# Editing a minibinder against a Flavobacteriales protein

The starting design is an 89-residue minibinder that lies against a carboxypeptidase regulatory-like domain-containing protein from a Flavobacteriales bacterium.

Target: MPRTAHLLAALAACLVPYAATQADPPPAPLASGTVELIGWLHVEALSFDQATVEVRVGGSVHTATVSRTGRFDVLLPADAEVLMRFEHPGHLSKEVVVDTHHAHLGPGGKGHRQLRMGVVLELEKRMGGLAYAGPVGRLTFDAQGGCLAVEHDRRMAPARRNKAIVF

Starting design: GKITMQVPESSLKKAKKLLGELLEKTFGEDGTPVFVRYINNNGIVTVIIEAADDADDEEIEDLSDILERISFMVDDEDKDDFFVEDSVN

Predicted complex (target, then binder):
């Protein structure tokens, strides 16, 4: 069975119940409004074996798997503020905050949202000793209808190593 | 099997470059041969990849993922930021 059939068809959702021999379809995880992020990391050399995607929720931390094509797929809990941190040796790390409150209000009433995300990391050596001042973005869902809002913050500051002070 | 994606003609040059780089890095010298065809229909280009008959399921999966990545990221990989789309439409 080509893997693309799982991506292309609402009918693939109807085929998931055949997995009842392995498990019934998981009950909607305990909370409506979970958010799935399917994304791709881009790095200079397109080599992802040392890439790290950390997901922090309420004091818990876990590392998402990054495939050899740079893909990551994470499921975020409902009604939570999530910090994602993207790292690769030699690149400036990026952080993105995802606030999943109100995600359950999205169109279609499915109780589960899916977002596609691309993250581009820049080489440290191209940044002239600068690093990001904080998270580079924040994803929220509005309280009226759960519409996705994306805020960017591109502020830079001297890197914490204080190289200019040390010399 | 055949795996396809569509890109606007204006993105085709970047798509070809990125496809070549990802195929090289993912499969290298030991990877399965692929044929790539391009069909331009009124400014929308269909990219068709045919893997060799002996490609295994993981190779087909990786090819599909590469095409999905390109379809999503081709115009945005040059940016020094992040980008997000809601898939609920």
């Amino acid at each position: 069975m080509p893997r693309t059939a799982h991506l292309l068809a609402a009918l693939a959702a109807c085929l998931v119940p055949y997995a009842a021999t392995q498990a019934d379809p998981p009950p909607a995880p305990l909370a409506s409004g979970t958010v799935e992020l399917i994304g791709w990391l881009h790095v200079e050399a397109l080599s992802f074996d040392q890439a790290t995607v950390e997901v922090r929720v309420g004091g818990s931390v876990h590392t998402a798997t990054v495939s050899r094509t740079g893909r990551f797929d994470v499921l975020l809990p409902a009604d939570a503020e999530v910090l994602m941190r993207f790292e690769h040796p030699g690149h400036l790390s990026k952080e993105v905050v995802v606030d999943t409150h109100h995600a359950h209000l999205g169109p279609g009433g499915k109780g589960h949202r899916q977002l596609r995300m691309g993250v581009v990391l820049e080489l440290e050596k191209r940044m002239g000793g600068l690093a990001y001042a904080g998270p580079v973005g924040r994803l929220t869902f509005d309280a009226q209808g759960g519409c996705l809002a994306v805020e960017h913050d591109r502020r830079m500051a001297p890197a914490r190593r204080n190289k200019a002070i040390v010399f | 099997g055949k795996i396809t994606m569509q890109v606007p003609e204006s993105s085709l040059k970047k798509a070809k470059k990125l496809l070549g780089e990802l195929l090289e890095k993912t499969f290298g010298e030991d990877g399965t041969p692929v044929f790539v065809r391009y069909i331009n229909n009124n400014g929308i280009v269909t990219v068709i990849i045919e893997a060799a008959d002996d490609a295994d399921d993981e190779e087909i999966e990786d090819l599909s993922d590469i095409l999905e990545r390109i379809s999503f990221m081709v115009d945005d990989e040059d940016k020094d930021d992040f980008f997000v789309e809601d898939s609920v439409n």

The binder's second helix covers target Trp40, and its fourth strand pairs with the target backbone from Gln114 to Gly118. Nothing here was measured: all structures and outcomes are computed predictions.

Each variant is compared with the baseline, the best design so far. Edited residues always belong to the binder, and the residues they touch belong to the target.

## T26I + E68H + E77D + F82Q

Thr26 touches target Arg68, Glu68 meets Trp40 and Arg71, and Glu77 hydrogen-bonds to His42. Phe82 sits among Val96, Met117, Val119, Leu139 and Val150. What happens when all four change?

Result: The predicted effect is strongly negative, and no reliable pose emerges. Putting polar glutamine in a greasy pocket is a plausible cause, though it is not tested alone.

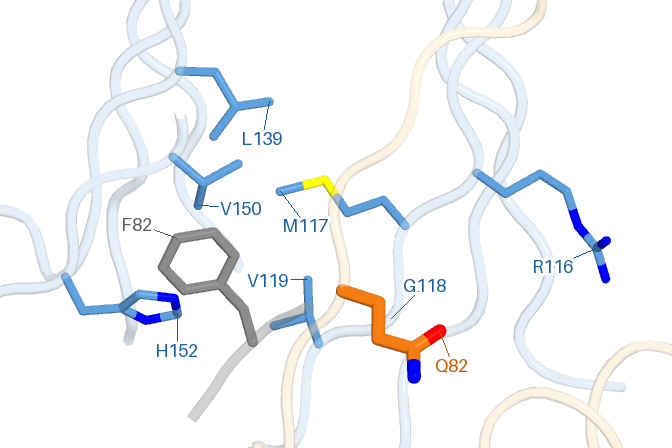
F82Q overlaid on the baseline pose near Met117, Leu139 and Val150, with the old side chain gray, the new one orange and target residues blue. Dashes in these pictures mark polar contacts in a single prediction; the text follows the consensus of the predictions, so the two can differ.

## L22F + F27W + S64G + R69K

Leu22 touches target Leu46, Phe27 grazes Arg68, and Ser64 has no lasting partner. Arg69 lies on Trp40, hydrogen-bonding to His42 and the Leu41 and Thr69 backbones. How does this variant fare?

Result: The modelled interaction gets weaker. Phe22 still touches Leu46, and Lys69 keeps the backbone bonds but loses the His42 bond. That loss may contribute, as may helix loosening by glycine.

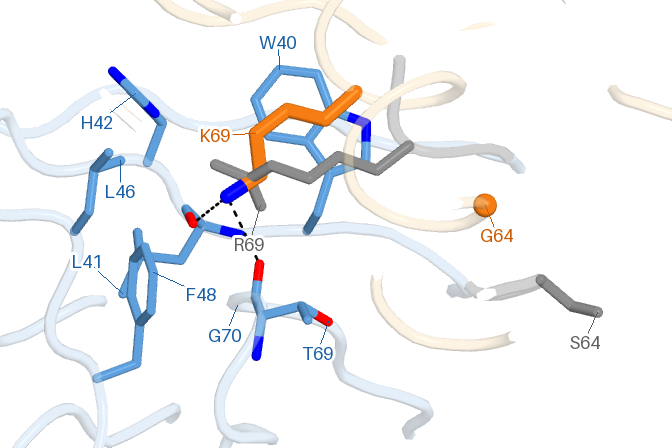
R69K and S64G with target Trp40, Leu41, His42 and Thr69.

## D62Y + I66E + E85V + D86E

Asp62 and Asp86 form salt bridges with target Arg68 and Arg113, Ile66 touches Thr69, and Glu85 pairs with the Arg116 backbone. What do these edits do?

Result: They are expected to hurt badly, leaving the binder's placement uncertain. Removing Asp62's charge or adding one at nonpolar position 66 could be responsible.

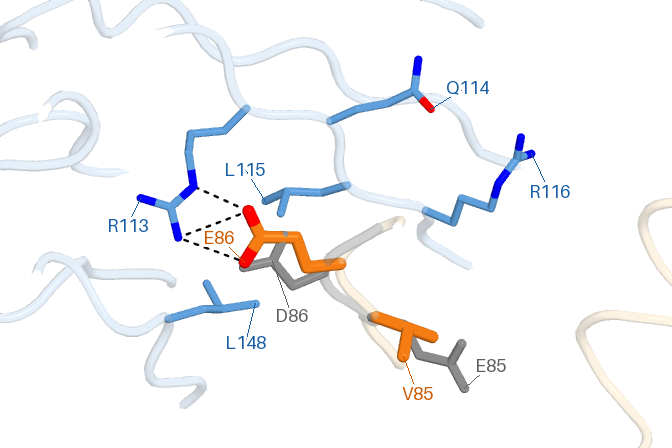
D86E and E85V with target Arg113, Leu115 and Arg116.

## R69L

Arg69 both rests on target Trp40 and donates hydrogen bonds nearby. What does leucine do here?

Result: Predicted binding falls sharply, with no dependable pose. Leucine cannot make those bonds and probably offers too little surface to compensate.

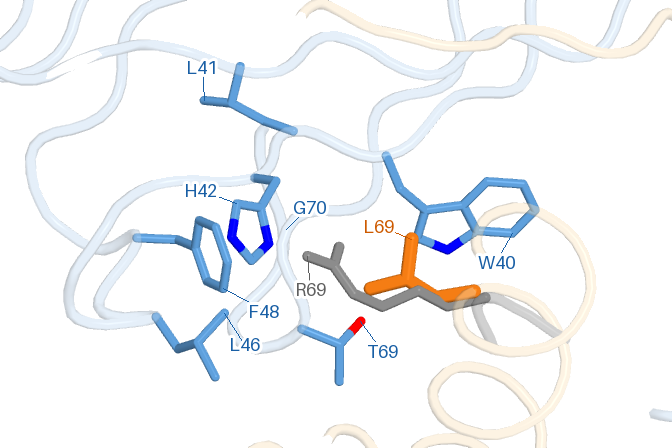
R69L overlaid on the baseline pose near target Trp40, His42 and Leu46.

## E21Q + E68Q + F72L + K79E

Glu21 brushes target Leu46, and Lys79 brushes Val120 and Glu122. Glu68 pairs with Arg71, while Phe72 covers Trp40, Arg116 and Met117. How does binding respond?

Result: The modelled interaction gets much weaker, and the pose is unresolved. Losing both a charge and an aromatic ring beside Trp40 may explain it.

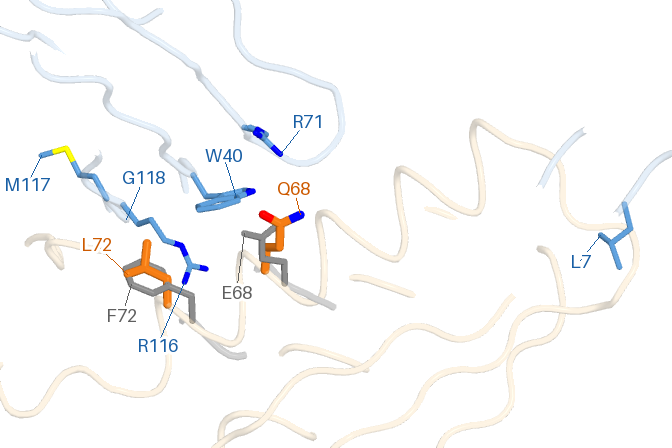
F72L and E68Q with target Trp40, Arg71 and Arg116.

## D62E + I66T + F83L + S87W

Asp62 pairs with target Arg68, and Ile66 touches Thr69. Phe83 and Ser87 make backbone bonds to Gly118 and Gln114. What follows from replacing them?

Result: The variant is predicted to diminish binding greatly. Trp87 adds contact with Ile38, Leu115 and Arg116, but Glu62 loses the salt bridge and Thr66 only skims Thr69. The helix's losses may outweigh the strand's gains.

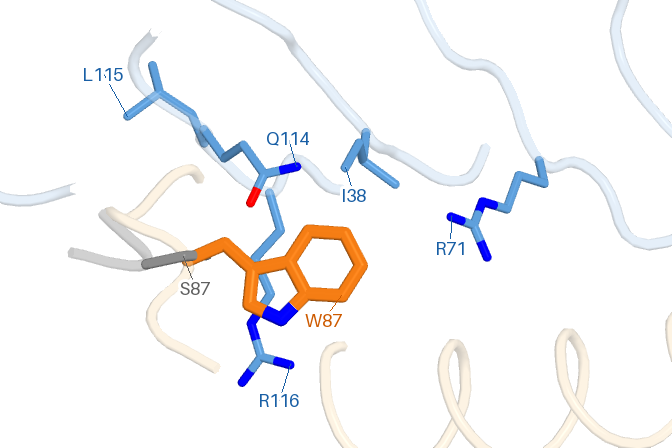
S87W with target Ile38, Gln114, Leu115 and Arg116.

## D86E

Asp86 forms a salt bridge with target Arg113 and touches Leu115. Does a longer acid matter?

Result: Predicted binding is essentially unchanged, so the baseline stays. Glu86 keeps both contacts, suggesting that either length suits this site.

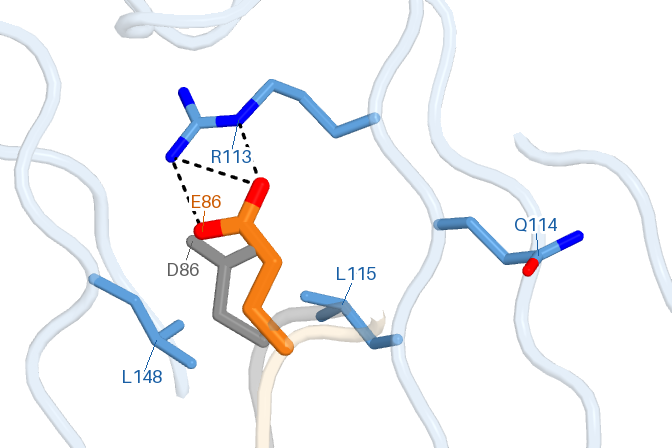
D86E with target Arg113 and Leu115.

## V84L

Val84 nestles against target Leu115, Met117 and Leu139. What does one more carbon do?

Result: This edit is expected to hurt. Leu84 also reaches Val150, but binder Asp80 and Asp81 lose hydrogen bonds to target Lys94 and His152, although Asp80 gains a salt bridge with Arg154. The extra bulk may shift the neighbouring loop.

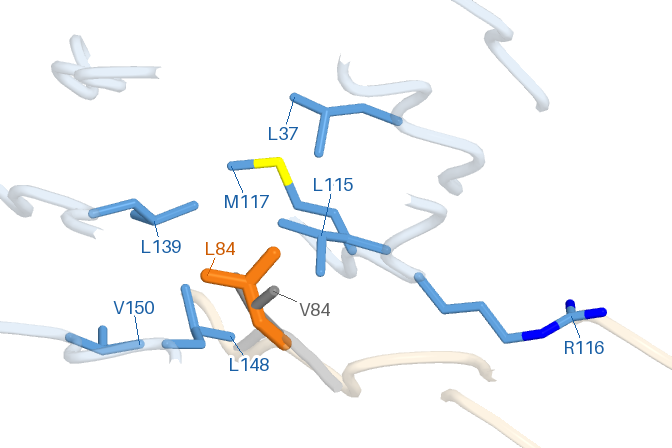
V84L with target Leu115, Met117, Leu139 and Val150.

## E68R + F72W + M73F + D80E

Glu68, Phe72 and Met73 all touch target Trp40, and Glu68 also pairs with Arg71. Asp80 contacts Lys94 and Glu122. How do larger side chains fare?

Result: The predicted effect is heavily negative. Arg68 of the binder loses the salt bridge and lies near the target's positive Arg116. Trp72 and Phe73 leave Trp40 for Val120 and its surroundings, while Glu80 finds Arg154. Repulsion and lost Trp40 packing are likely costs.

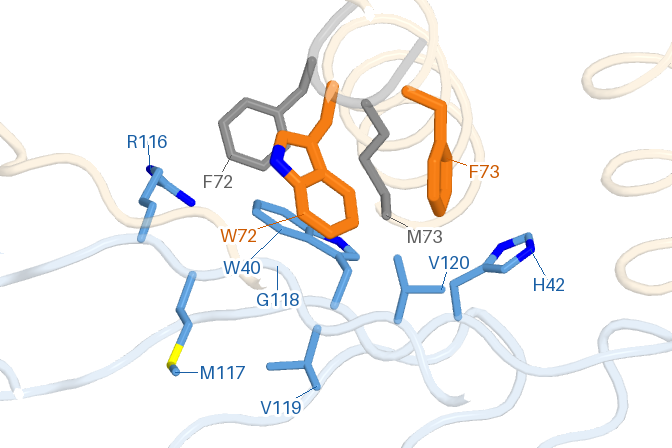
F72W and M73F with target Trp40, His42 and Val120.

## E68Q + F72L + D80P + D86E

Glu68 and Phe72 flank target Trp40, Asp80's backbone bonds to Lys94, and Asp86 pairs with Arg113. What does this combination do?

Result: It is expected to hurt severely, and no trustworthy pose is found. D86E was neutral alone, so suspicion falls on the recurring E68Q + F72L pair or on proline constraining the loop.

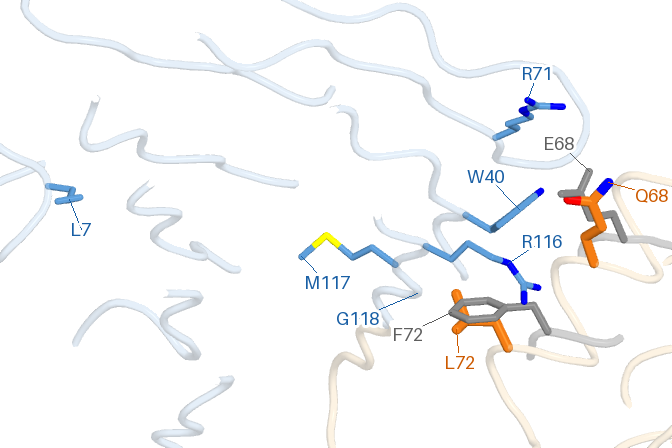
F72L and E68Q with target Trp40, Arg116 and Met117.

## D86L

Asp86 touches both charged Arg113 and nonpolar Leu115 on the target. What if its side chain is purely hydrophobic?

Result: The modelled interaction gets far weaker. Leu86 holds neither partner, and binder Asp65 and Asp80 lose hydrogen bonds too. Since glutamate is tolerated, the negative charge probably anchors this end of the strand.

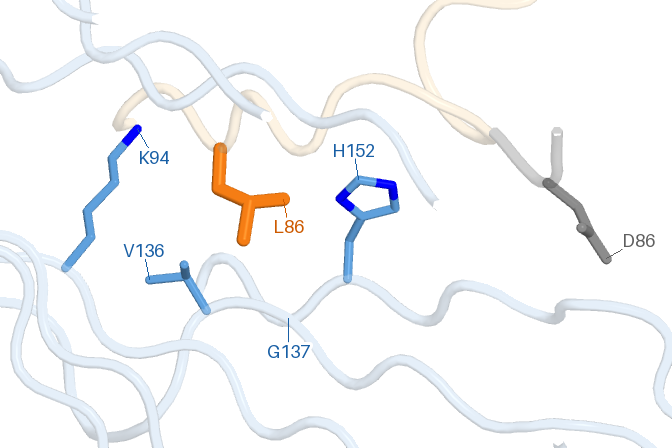
The D86L variant's pose with the baseline binder overlaid, near target Lys94, Val136 and His152.

## L22H + D62W + D81Q + V88E

Leu22 touches target Leu46, Asp62 pairs with Arg68, and Val88 touches Pro107. Asp81 bonds to Lys94, Val120, His152 and Arg154. Which way does binding move?

Result: These edits are predicted to diminish binding. His22 keeps Leu46, and Glu88 only brushes the target. Trp62 and Gln81 touch their arginines without salt bridges, and Gln81 loses the Val120 and His152 bonds. Those polar losses probably matter.

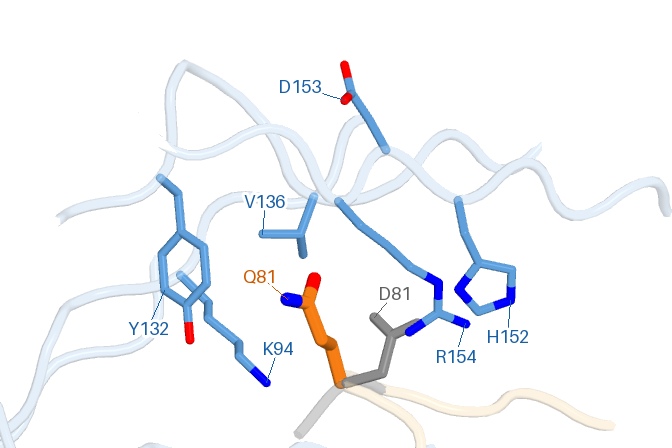
D81Q with target Lys94, His152 and Arg154.

## N41E + E68Q + F72L + V88D

Asn41 has no stable target partner, Glu68 and Phe72 border Trp40, and Val88 touches Pro107. What happens in this setting?

Result: Again the predicted effect is strongly negative. Gln68 loses the Arg71 salt bridge, Leu72 keeps its neighbours, and Asp88 bonds to Gln114. All three variants with E68Q + F72L fare badly, which implicates the pair without separating its members.

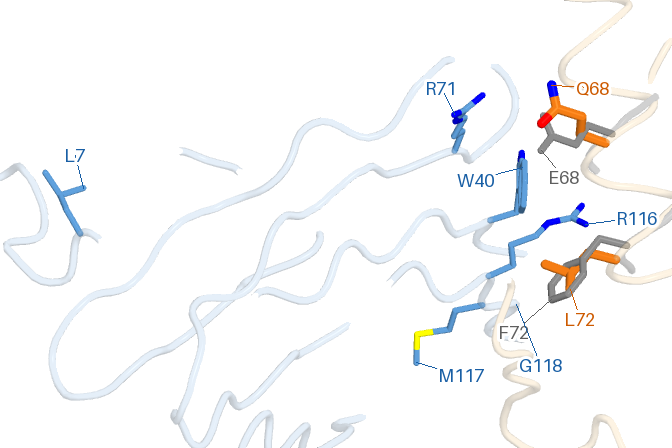
F72L and E68Q with target Trp40, Arg71 and Met117.

## R69F + M73F + F82W + D86E

Arg69 makes hydrogen bonds beside target Trp40, and Met73 touches Trp40 and Gly118. Phe82 occupies the hydrophobic pocket, and Asp86 pairs with Arg113. What do three new aromatic side chains and a longer acid do?

Result: Together they are predicted to boost binding, and all four enter the baseline. Phe69 contacts Trp40, His42, Leu46 and Phe48, while Phe73 spans Trp40 to His42 and Gly118 to Val120. Trp82 keeps the pocket and adds a hydrogen bond to the Val136 backbone, and Glu86 retains Arg113.

A broad ring at 69 may repay the lost hydrogen bonds where leucine could not, but no single edit can be credited.

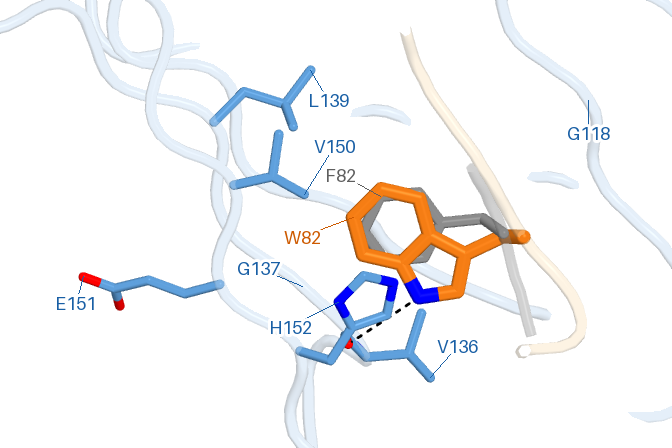
F82W with target Val136, Leu139, Val150 and His152.

## F83M

Phe83 rests on target Gly118 and pairs with its backbone. How does flexible methionine compare?

Result: The modelled interaction gets stronger, and Met83 joins the baseline. It keeps the backbone bond but no longer rests on Gly118, so the contacts do not explain the gain.

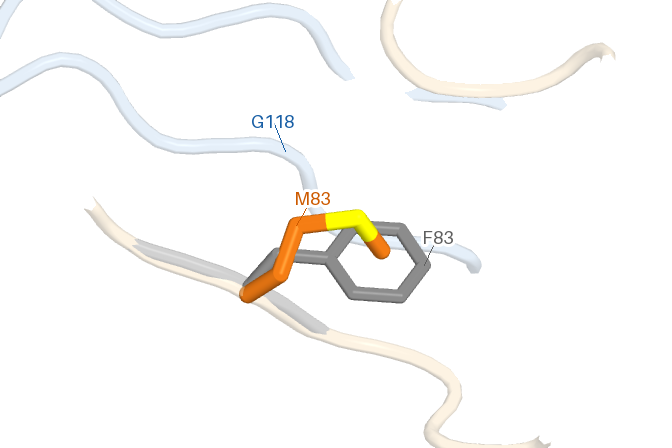
F83M with target Gly118.

## D65E + D80S + M83A + E86Y

Asp65 contacts target Trp40, Thr69 and Arg71, while Asp80 meets His152 and Arg154. Met83 pairs with Gly118, and Glu86 with Arg113. What comes of changing all four?

Result: The predicted effect is negative. Ala83 keeps its backbone bond, Glu65 hydrogen-bonds to Ser67 and Thr69, and Tyr86 to Arg113 and Leu148. However, positions 65, 80 and 86 all lose their salt bridges, which probably outweighs the new bonds.

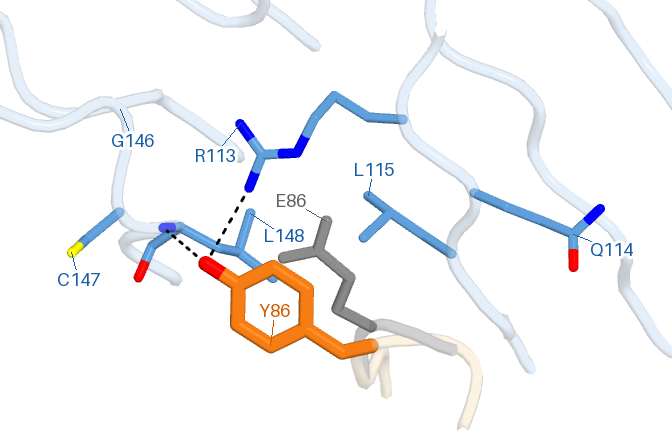
E86Y with target Arg113, Leu115 and Leu148.

## What this target wants

The best design carries R69F + M73F + F82W + F83M + D86E. It has a confidently modelled interface and is predicted to bind far better than the start.

Final design: GKITMQVPESSLKKAKKLLGELLEKTFGEDGTPVFVRYINNNGIVTVIIEAADDADDEEIEDLSDILEFISFFVDDEDKDDWMVEESVN

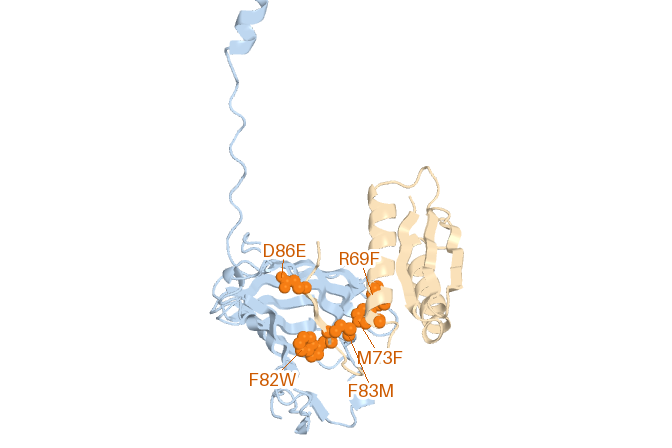
The final complex, with the target pale blue, the binder pale orange and changed side chains as orange spheres.

The predictions favor aromatic rings at binder positions 69, 72 and 73 around target Trp40, and a large aromatic at 82 in the pocket lined by Val96, Met117, Leu139 and Val150. Along the paired strand, they prefer methionine to phenylalanine at 83 and valine to leucine at 84.

Around this core, they favor acids facing the target's positive residues: 62 toward Arg68, 65 toward Arg71, 68 toward Arg71 or Arg116, 80 and 81 toward Arg154 and Lys94, and 86 toward Arg113.

They argue most directly against leucine at 69, 84 or 86. Grouped edits also caution against a polar residue at 82, a positive charge at 68, the E68Q + F72L pair, and trading salt bridges for extra bulk.